A nanobody against a cyclic nucleotide-binding domain protein

Our target was a cyclic nucleotide-binding domain-containing protein from Pseudomonadota: MDMCKGQRIFRMGDEVAAVYRVLEGDVCLTRFSPEGAEIVLHRAREGDFFAEASLFGSRYHCDAICTRSGRCLQLPAAALRHCLANDPNFAMEWIATLSRNLRRQRAAQERLGLKSLRMRIIHYLVDHGKDGRVELNQPIIRWATELGASHEALYRTLAEMEQEGILQRQGQTLILLQRQPGSPV

Our starting binder was a nanobody of 125 residues: QVQLVETGGGLVQAGGSLRLSCAASGRTYSLFGMAWFRQAPGTEREFVALIILGVNTEYADSVKGRFVISRDNDKNMAYLQMNSLKSEDTAIYYCGASSSLFGIKLGDEGDIRYWGQGTQVTVSS

Folding the sequences together gives this model.
Amino acid sequence: MDMCKGQRIFRMGDEVAAVYRVLEGDVCLTRFSPEGAEIVLHRAREGDFFAEASLFGSRYHCDAICTRSGRCLQLPAAALRHCLANDPNFAMEWIATLSRNLRRQRAAQERLGLKSLRMRIIHYLVDHGKDGRVELNQPIIRWATELGASHEALYRTLAEMEQEGILQRQGQTLILLQRQPGSPV
Amino acid sequence: QVQLVETGGGLVQAGGSLRLSCAASGRTYSLFGMAWFRQAPGTEREFVALIILGVNTEYADSVKGRFVISRDNDKNMAYLQMNSLKSEDTAIYYCGASSSLFGIKLGDEGDIRYWGQGTQVTVSS
């Protein structure tokens, strides 16, 4: 089907009739907050499916808005469910596609968490240190808890910051070499 | 593991109509797309029409509005209704089938996994 920029492909609460695949253009999945702000949940680009998460549901949980004109496939949900039930090879391809999407979402979430953790580390070193120098009087695992992070995330983030020249470790002492990493993206 | 057989080709006068049929046999549950391609002498095979899951249809510009693709899943058949035929429609018509929705370009020969042997359509005068 053709889609024009600004067109709503479906609305939250509509009965689920189809899953879609973008052939050309862009689609944005959104939801409105109680205050009326539009929150972007996901972007679907050329080759991506959207509404695939609703395949076994009754109603869409978000709006879909074309953000760049193009074309998409409209795949009837009943026909797609029939194919999944009767073709193991197709089902495995579908599962593989869902797995790739899940890995993409987890990677995006991890990047946001690591960025936030960097800022929490810098803030801690500035607040608790003298000229960016802090002597840790506690194990890294306890410090991770204080920062609201996992032990593994803290170790990884510290190693990355040291490799990037943002901080240096000298025994139990942490030294901030840069007060602010590059601008937030 | 899927075989496609085209029927319904033949000789027809310009302005006439013809209906091509494609019978699919074997493991037909996985045929998500069925398509017609054609090849005139001295040319490369070109896309004509595509139908996906019985709903989504695409046509080459040269046949849009004159040809209609349809599919009967119960009979494992695809059809190409060709109306207002022109001499430039003369070609061997091939039925093709795709077992995947995951290719980037629909209507590309590269997306077709199974081919029929073709049926001749000749449009006279």
């Amino acid at each position: 089907m053709d889609m024009c920029k600004g067109q709503r492909i479906f609305r939250m609460g509509d009965e689920v009739a189809a899953v879609y695949r973008v052939l050309e253009g862009d689609v944005c999945l959104t939801r409105f907050s109680p205050e009326g702000a539009e929150i972007v949940l996901h972007r679907a680009r050329e080759g991506d499916f959207f509404a695939e998460a609703s395949l076994f549901g009754s109603r869409y949980h978000c709006d879909a808005i074309c953000t760049r004109s193009g074309r998409c496939l409209q795949l009837p949900a009943a026909a797609l469910r029939h194919c999944l039930a009767n073709d193991p090879n197709f089902a495995m391809e579908w599962i593989a596609t869902l797995s790739r999407n899940l890995r993409r979402q987890r990677a995006a979430q991890e990047r946001l968490g690591l960025k936030s953790l960097r800022m929490r580390i810098i803030h801690y070193l500035v607040d608790h240190g003298k000229d960016g120098r802090v002597e840790l009087n506690q194990p890294i695992i306890r410090w991770a808890t204080e920062l609201g992070a996992s032990h593994e995330a803290l170790y990884r983030t510290l190693a990355e910051m040291e490799q990037e020249g943002i901080l240096q470790r000298q025994g139990q002492t942490l030294i901030l070499l840069q007060r602010q990493p590059g601008s937030p993206v | 593991q899927v075989q496609l057989v085209e029927t319904g080709g033949g000789l027809v006068q310009a302005g006439g109509s013809l209906r091509l049929s494609c019978a699919a046999s074997g493991r037909t549950y996985s045929l998500f797309g069925m398509a017609w391609f054609r090849q005139a002498p001295g040319t490369e095979r070109e896309f004509v029409a595509l139908i996906i899951l019985g709903v989504n249809t695409e046509y080459a510009d040269s046949v849009k509005g004159r040809f209609v693709i349809s599919r009967d899943n119960d009979k494992n058949m695809a059809y190409l209704q060709m109306n207002s035929l022109k001499s430039e429609d003369t070609a061997i018509y091939y039925c093709g089938a795709s077992s995947s929705l995951f290719g980037i370009k629909l209507g590309d020969e590269g997306d077709i996994r199974y081919w029929g042997q073709g049926t001749q359509v000749t449009v006279s005068s």

Let's begin with the site, numbering each chain sequentially as shown, without an antibody scheme. The target's strands supplied L23, F49, L73, L75 and P76, and its helices added A79, L80, C83, F90 and W94. Alongside this hydrophobic surface lay polar and charged residues, including R21, R71, N86, D87 and E93.

Every structure and outcome here was computed, and none was measured. Each mutant was built on the best design so far, which I'll call the parent, and compared with it. All swaps were in the nanobody, whose starting version could not be placed confidently on the target.

The first mutant paired I52G in CDR2 with L101Q in CDR3, and it scored below the parent. Both swaps removed hydrophobic surface that might have been buried, but neither design had a dependable pose in which to check that.

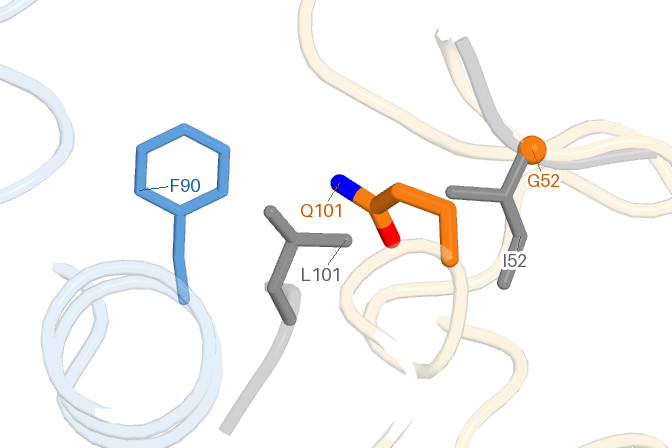
L101Q and I52G are shown with target F90, the parent laid onto the mutant's pose, with old side chains gray, new ones orange and target residues blue. Only one of the repeated predictions is pictured each time, with dashes for its possible hydrogen bonds; the discussion ignores those that don't recur across predictions.

Next, Y29G in CDR1 and S100D in CDR3 were together predicted to impair binding. One loop traded a ring for flexibility, and the other gained a negative charge. The placement stayed uncertain, so I can't blame either swap.

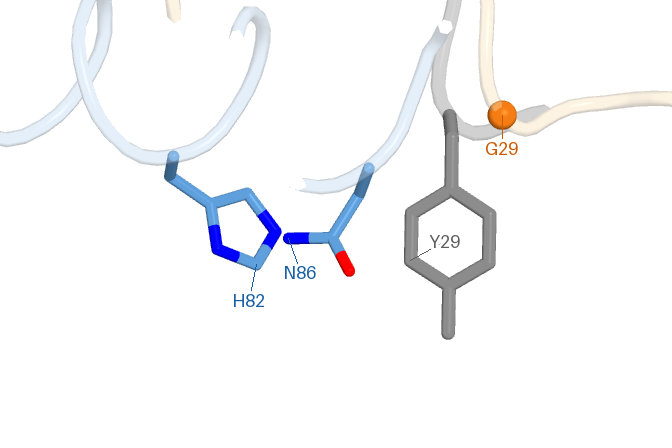
Y29G is shown with target H82 and N86.

Combining R27K and Y29L in CDR1 with F102S and G103R in CDR3 was computed to be unfavorable. Two aromatic rings disappeared, and a long cation replaced a glycine. There were no trustworthy contacts to explain the result.

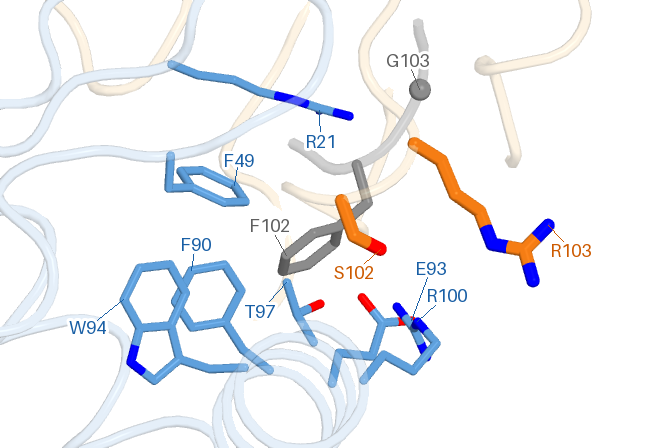
F102S and G103R appear with target residues including R21, F49, E93 and W94.

What about F32Y in CDR1 with L101F in CDR3? That pair was predicted to weaken binding. Adding a hydroxyl to one ring and introducing another ring did not settle the nanobody on the target.

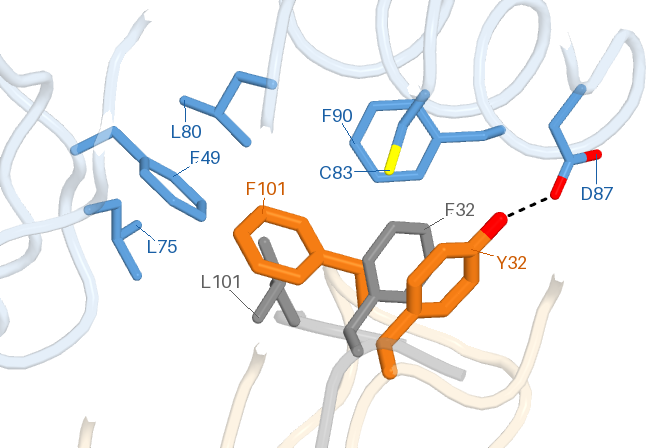
L101F and F32Y are drawn with target F49, L75, L80, C83, D87 and F90.

I52K in CDR2 with F102Y in CDR3 was predicted to be harmful. Both made hydrophobic positions more polar, and lysine is costly to bury, though without a reliable pose that remained a guess at the cause.

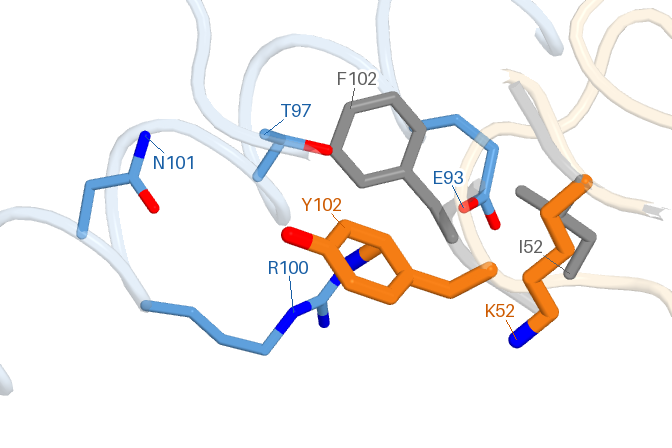
F102Y and I52K appear with target E93, T97, R100 and N101, the parent overlaid on the mutant's pose.

A mutant spanning all three loops, with S30Y, N56Y, F102Y and G103E, scored below the parent. Tyrosines are common in antibody interfaces, yet these, accompanied by a glutamate, produced no convincing placement.

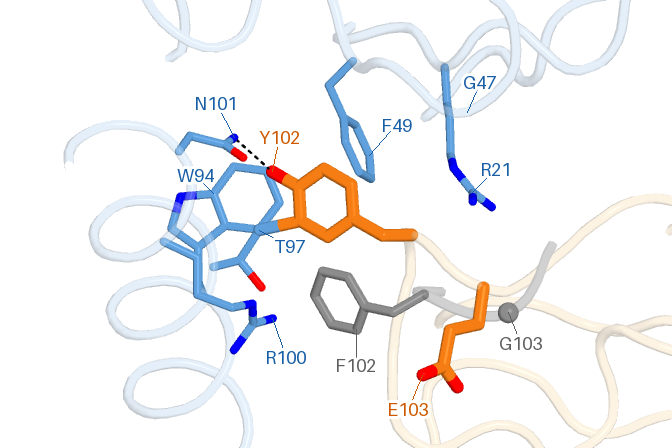
F102Y and G103E are shown with target residues including R21, F49, W94 and T97.

Then came N56F in CDR2 and I104V in CDR3, computed to be unfavorable. A hydrogen-bonding amide became a nonpolar ring, and an isoleucine lost a carbon. The complex was too uncertain to say which mattered.

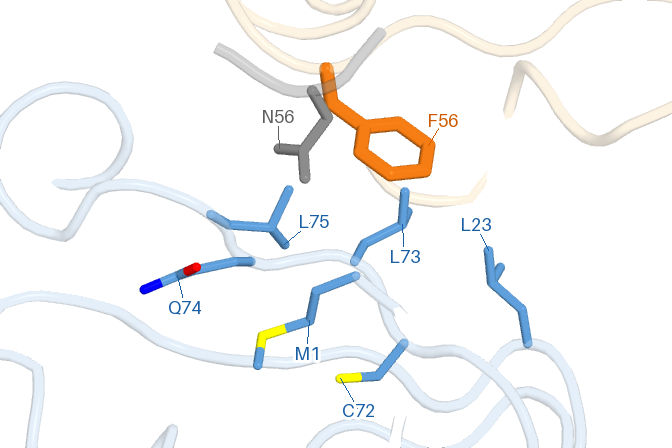
N56F is drawn with target M1, L23 and C72 through L75.

Y29Q, E58Y, I104V and L106Y were jointly predicted to impair binding. They took a ring from CDR1, exchanged a CDR2 acid for a ring and reshaped two aliphatic positions in CDR3. Again, no credible interface emerged.

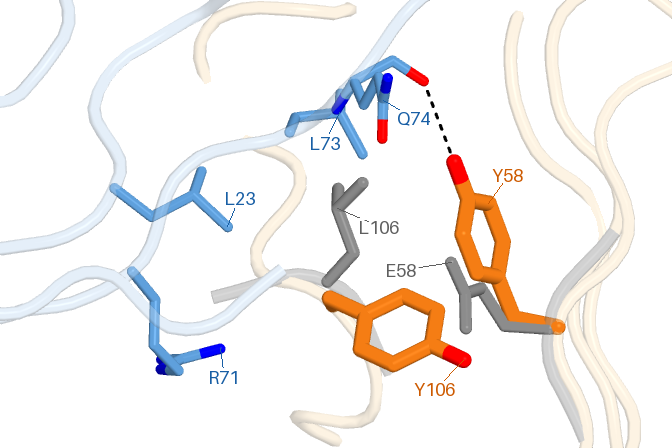
L106Y and E58Y appear with target L23, R71, L73 and Q74, the parent superimposed on the mutant's pose.

With R27P in CDR1 and G103D in CDR3, binding was predicted to weaken. Both swaps restricted backbone freedom and made the net charge more negative, but their effects at the target were unresolved.

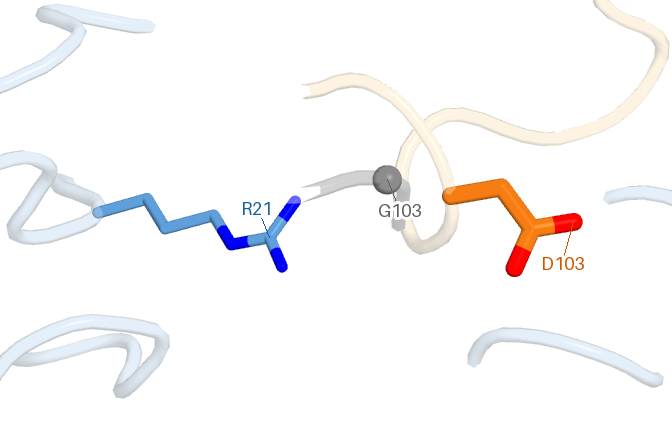
G103D is shown with target R21.

The set I52V, L101F, F102I and L106N scored below the parent. It shortened a CDR2 side chain, moved a CDR3 ring back one position and made position 106 polar. Where this nanobody would sit remained unclear.

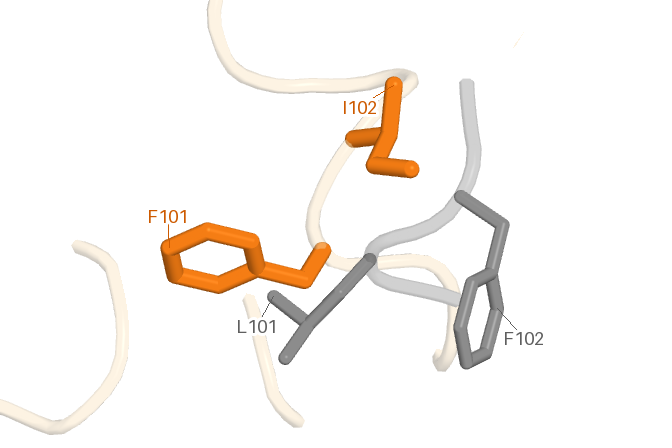
L101F and F102I are shown with the parent laid onto the mutant's pose and no target residue near enough to draw.

Within CDR3, L101W plus I104Y was predicted to be harmful. Larger aromatics offer more surface but need more room, and the doubtful pose could not tell us whether they had it.

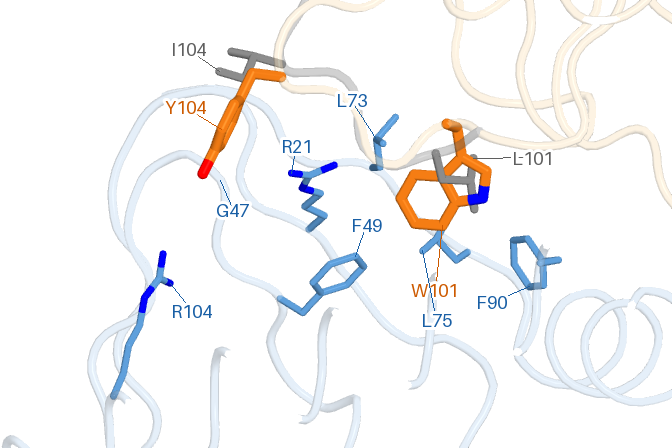
L101W and I104Y appear with target residues including R21, F49, L73, L75 and F90.

Y29T, I52F, L53M and L101Q, spread over the three loops, were computed to be unfavorable. CDR1 lost a ring, CDR2 gained a ring and a flexible methionine, and CDR3 became more polar. With no firm pose, the cause stayed open, and the starting design remained the parent.

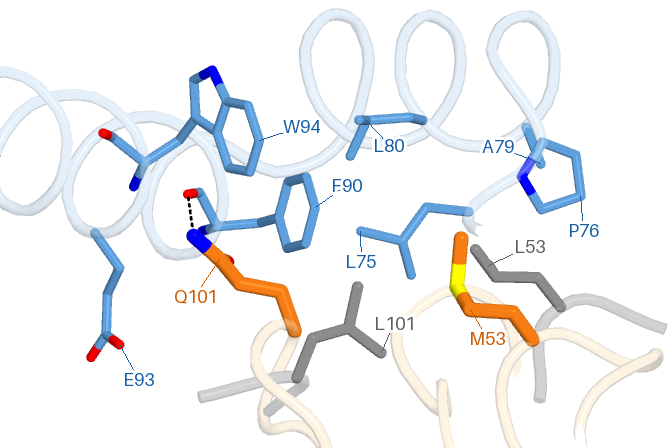
L101Q and L53M are drawn with target L75, P76, A79, L80, F90, E93 and W94.

Pairing Y29S in CDR1 with L53F in CDR2 was predicted to strengthen binding greatly. Unlike the parent, this mutant had a pose we could read. Its F53 lay against target L75, P76, A79, L80 and C83, a nonpolar patch where strand meets helix, while its S29 only grazed target N86. A broad, flat ring suits such a patch, so F53 may have anchored the nanobody. Removing the bulky tyrosine could also have helped, and neither swap was tested alone. Both went into the new parent.

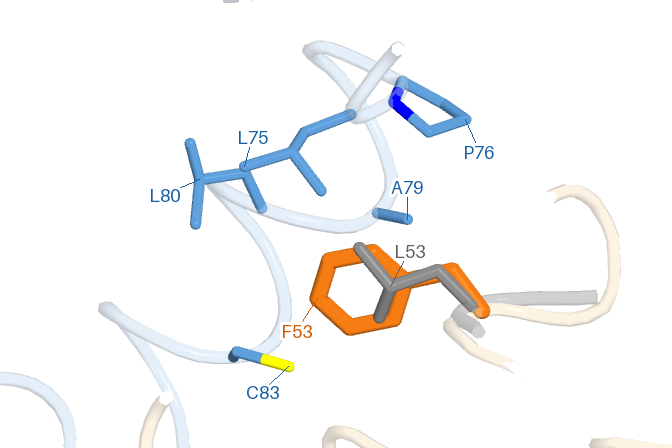
L53F is shown with target L75, P76, A79, L80 and C83.

On that background, F32P in CDR1 with L101I in CDR3 was predicted to improve binding. The old F32 had rested on target L75 and F90, and the smaller proline kept only F90. The old L101 had leaned on target F90 and E93, with a hydrogen bond from its backbone to E93. Isoleucine instead nestled among target F49, L75, F90 and W94, and its backbone bonded to target R21.

Elsewhere, the binder's G103 backbone also bonded to target R21, its S30 met target N86, and its L106 reached target L73. Perhaps shrinking position 32 left room for CDR3 to settle over the hydrophobic surface, although the swaps' contributions couldn't be separated. Both were carried forward.

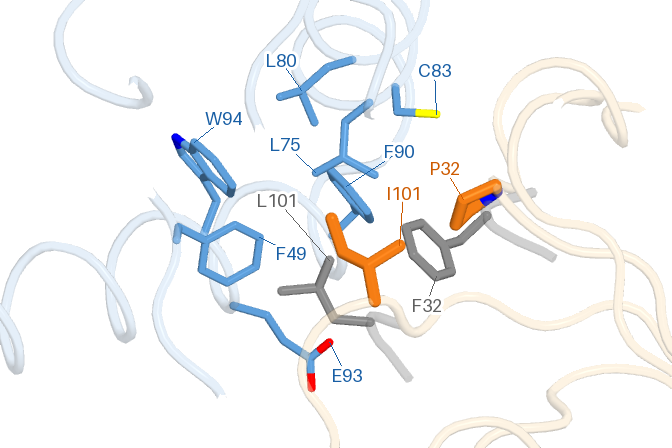
L101I and F32P appear with target F49, L75, L80, C83, F90, E93 and W94.

S30G in CDR1, with S99N, S100P and G103S in CDR3, scored above the parent. Where S30 had rested against target N86, the glycine's backbone formed a hydrogen bond to target D87, and the neighboring S29 gained one to the backbone of target N86. S99 had only brushed target F90 and E93, whereas the longer asparagine lay against the ring and hydrogen-bonded to the acid. Position 100 went from no lasting contact to a light touch on target R21, and position 103 kept its backbone bond to that arginine.

There were costs: the binder's F53 lost target L80, its L106 lost target L73, and its R113 lost a salt bridge with target D87. The new hydrogen bonds, perhaps with a loop stiffened by proline, may have outweighed them. This mutant became the parent, with the credit belonging to the whole set.

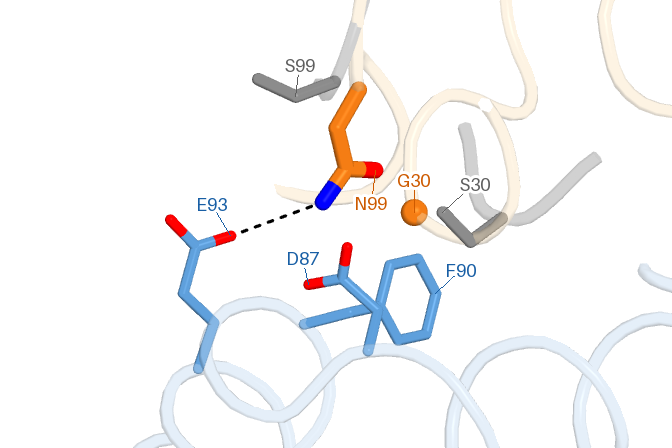
S30G and S99N are shown with target D87, F90 and E93, the parent overlaid on the mutant's pose.

R27T and G30Q in CDR1, with F102D and S103W in CDR3, were predicted to impair binding severely. F102 had been tucked against target F49, E93 and W94. Aspartate gave up that packing and put a negative charge near E93, where repulsion was a likely penalty. Tryptophan at 103 lost the backbone bond to target R21 and, for all its size, only skimmed R21 and L73.

In CDR1, threonine lacked R27's hydrogen bond to the backbone of target N86, and glutamine traded G30's bond to target D87 for a faint contact with C83. The binder's S29 lost its hydrogen bond too, its P32 left target F90, and its I101 exchanged target L75 for W94. With both loops disturbed, I can't pin the result on the aspartate alone. We kept the parent.

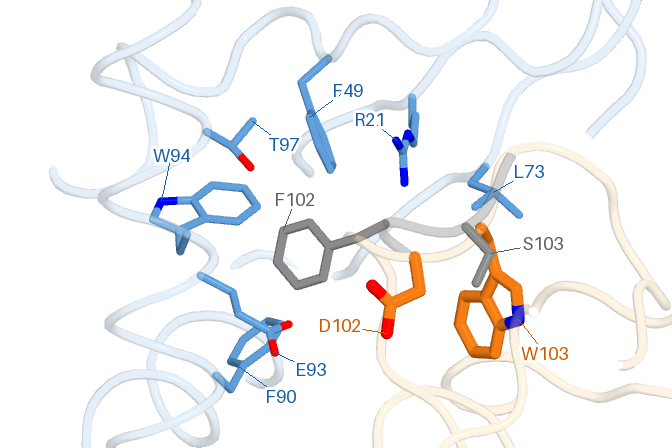
F102D and S103W are drawn with target R21, F49, L73, F90, E93, W94 and T97.

I52L in CDR2, with N99H, I101F and S103I in CDR3, was computed to be strongly unfavorable. In the parent, I52 had touched target L73, N99 had engaged target F90 and E93, and I101 had covered target L75 and F90, while the backbones at 101 and 103 held target R21. The mutant could no longer be placed reliably, so there were no new contacts to compare. Three larger side chains may have crowded CDR3, but that was only an inference.

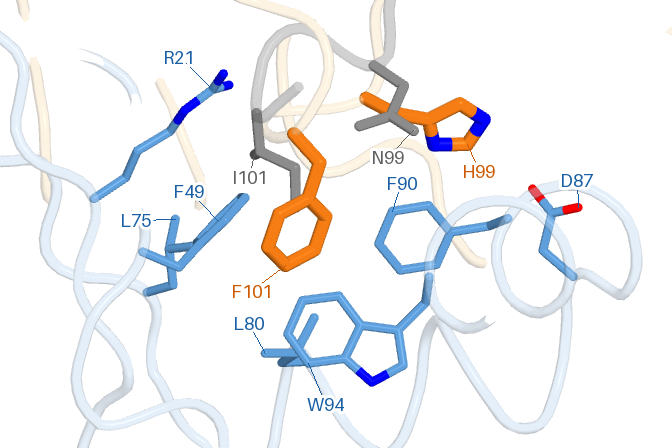
I101F and N99H appear with target R21, F49, L75, L80, D87, F90 and W94.

I52F and V55P in CDR2, with N99S and D108E in CDR3, scored far below the parent. Phenylalanine at 52 met target L73, as isoleucine had. Proline at 55 lost the valine's contact with target P76, and the neighboring N56 came away from target L73. Serine at 99 stayed against target F90 but lacked the hydrogen bond to E93, plausibly because it was too short. Neither acid at 108 made lasting contact with the target.

The binder's P32 did pick up target C83, and its F53 regained target L80. Apparently that did not make up for the lost CDR2 contacts and the missing hydrogen bond, and none of these swaps was kept.

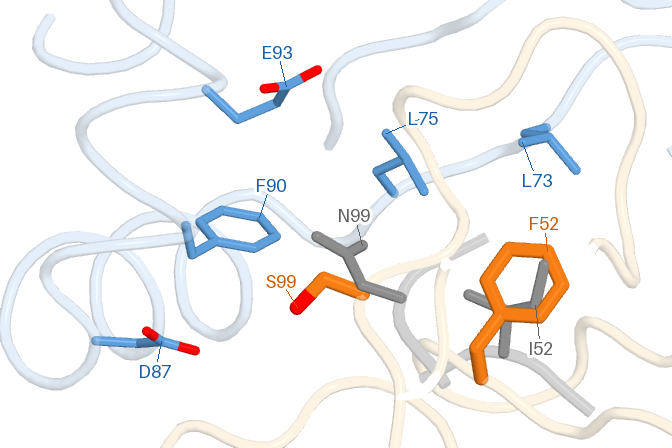
N99S and I52F are shown with target L73, L75, D87, F90 and E93.

The best design overall therefore carried Y29S, S30G, F32P, L53F, S99N, S100P, L101I and G103S. It scored far above the start, with moderate confidence in its predicted interface.

Here is its sequence: QVQLVETGGGLVQAGGSLRLSCAASGRTSGLPGMAWFRQAPGTEREFVALIIFGVNTEYADSVKGRFVISRDNDKNMAYLQMNSLKSEDTAIYYCGASNPIFSIKLGDEGDIRYWGQGTQVTVSS

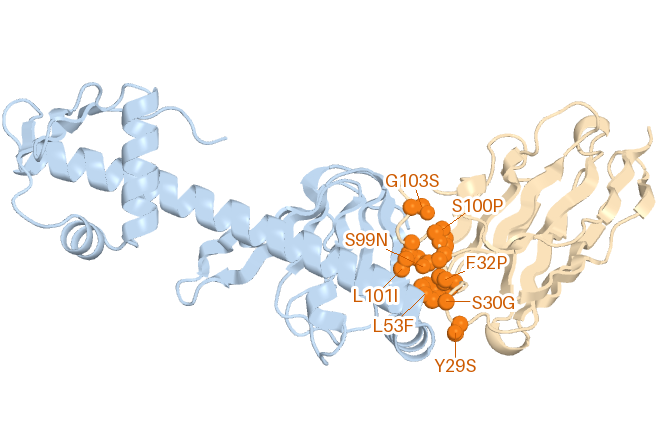
The whole final complex is shown with the target pale blue, the binder pale orange and the side chains that differ from the start as orange spheres.

So what did this target want from a binder? The predictions favored a hydrophobic center fitted closely to its surface. The nanobody put an aromatic ring at 53 against target L75, P76, A79 and C83, a branched aliphatic side chain at 101 against target L75 and F90, and another ring at 102 against target F49, E93 and W94. Smaller nonpolar residues filled in around them, with P32 on target F90, I52 on target L73, V55 on target P76 and L106 on target L23.

Around that center, the predictions favored well-placed polar partners. The binder's R27 and S29 bonded to the backbone of target N86, its N56 to the backbone of target Q74, and its N99 amide to target E93, while its E58 formed a salt bridge with target R71. Its own backbone also took part, reaching target D87 from a glycine at 30 and target R21 from 101 and a small residue at 103.

The things to avoid were less certain, because every swap came with others. The predictions went against mutants that put an acid at 102 beside target E93, added bulk at 99, 101 or 103, or combined a proline at 55 with a shorter side chain at 99. Extra rings brought no general benefit. What the predictions favored was a ring where the target offered a patch to receive it, with compact neighbors that left the surrounding hydrogen bonds within reach.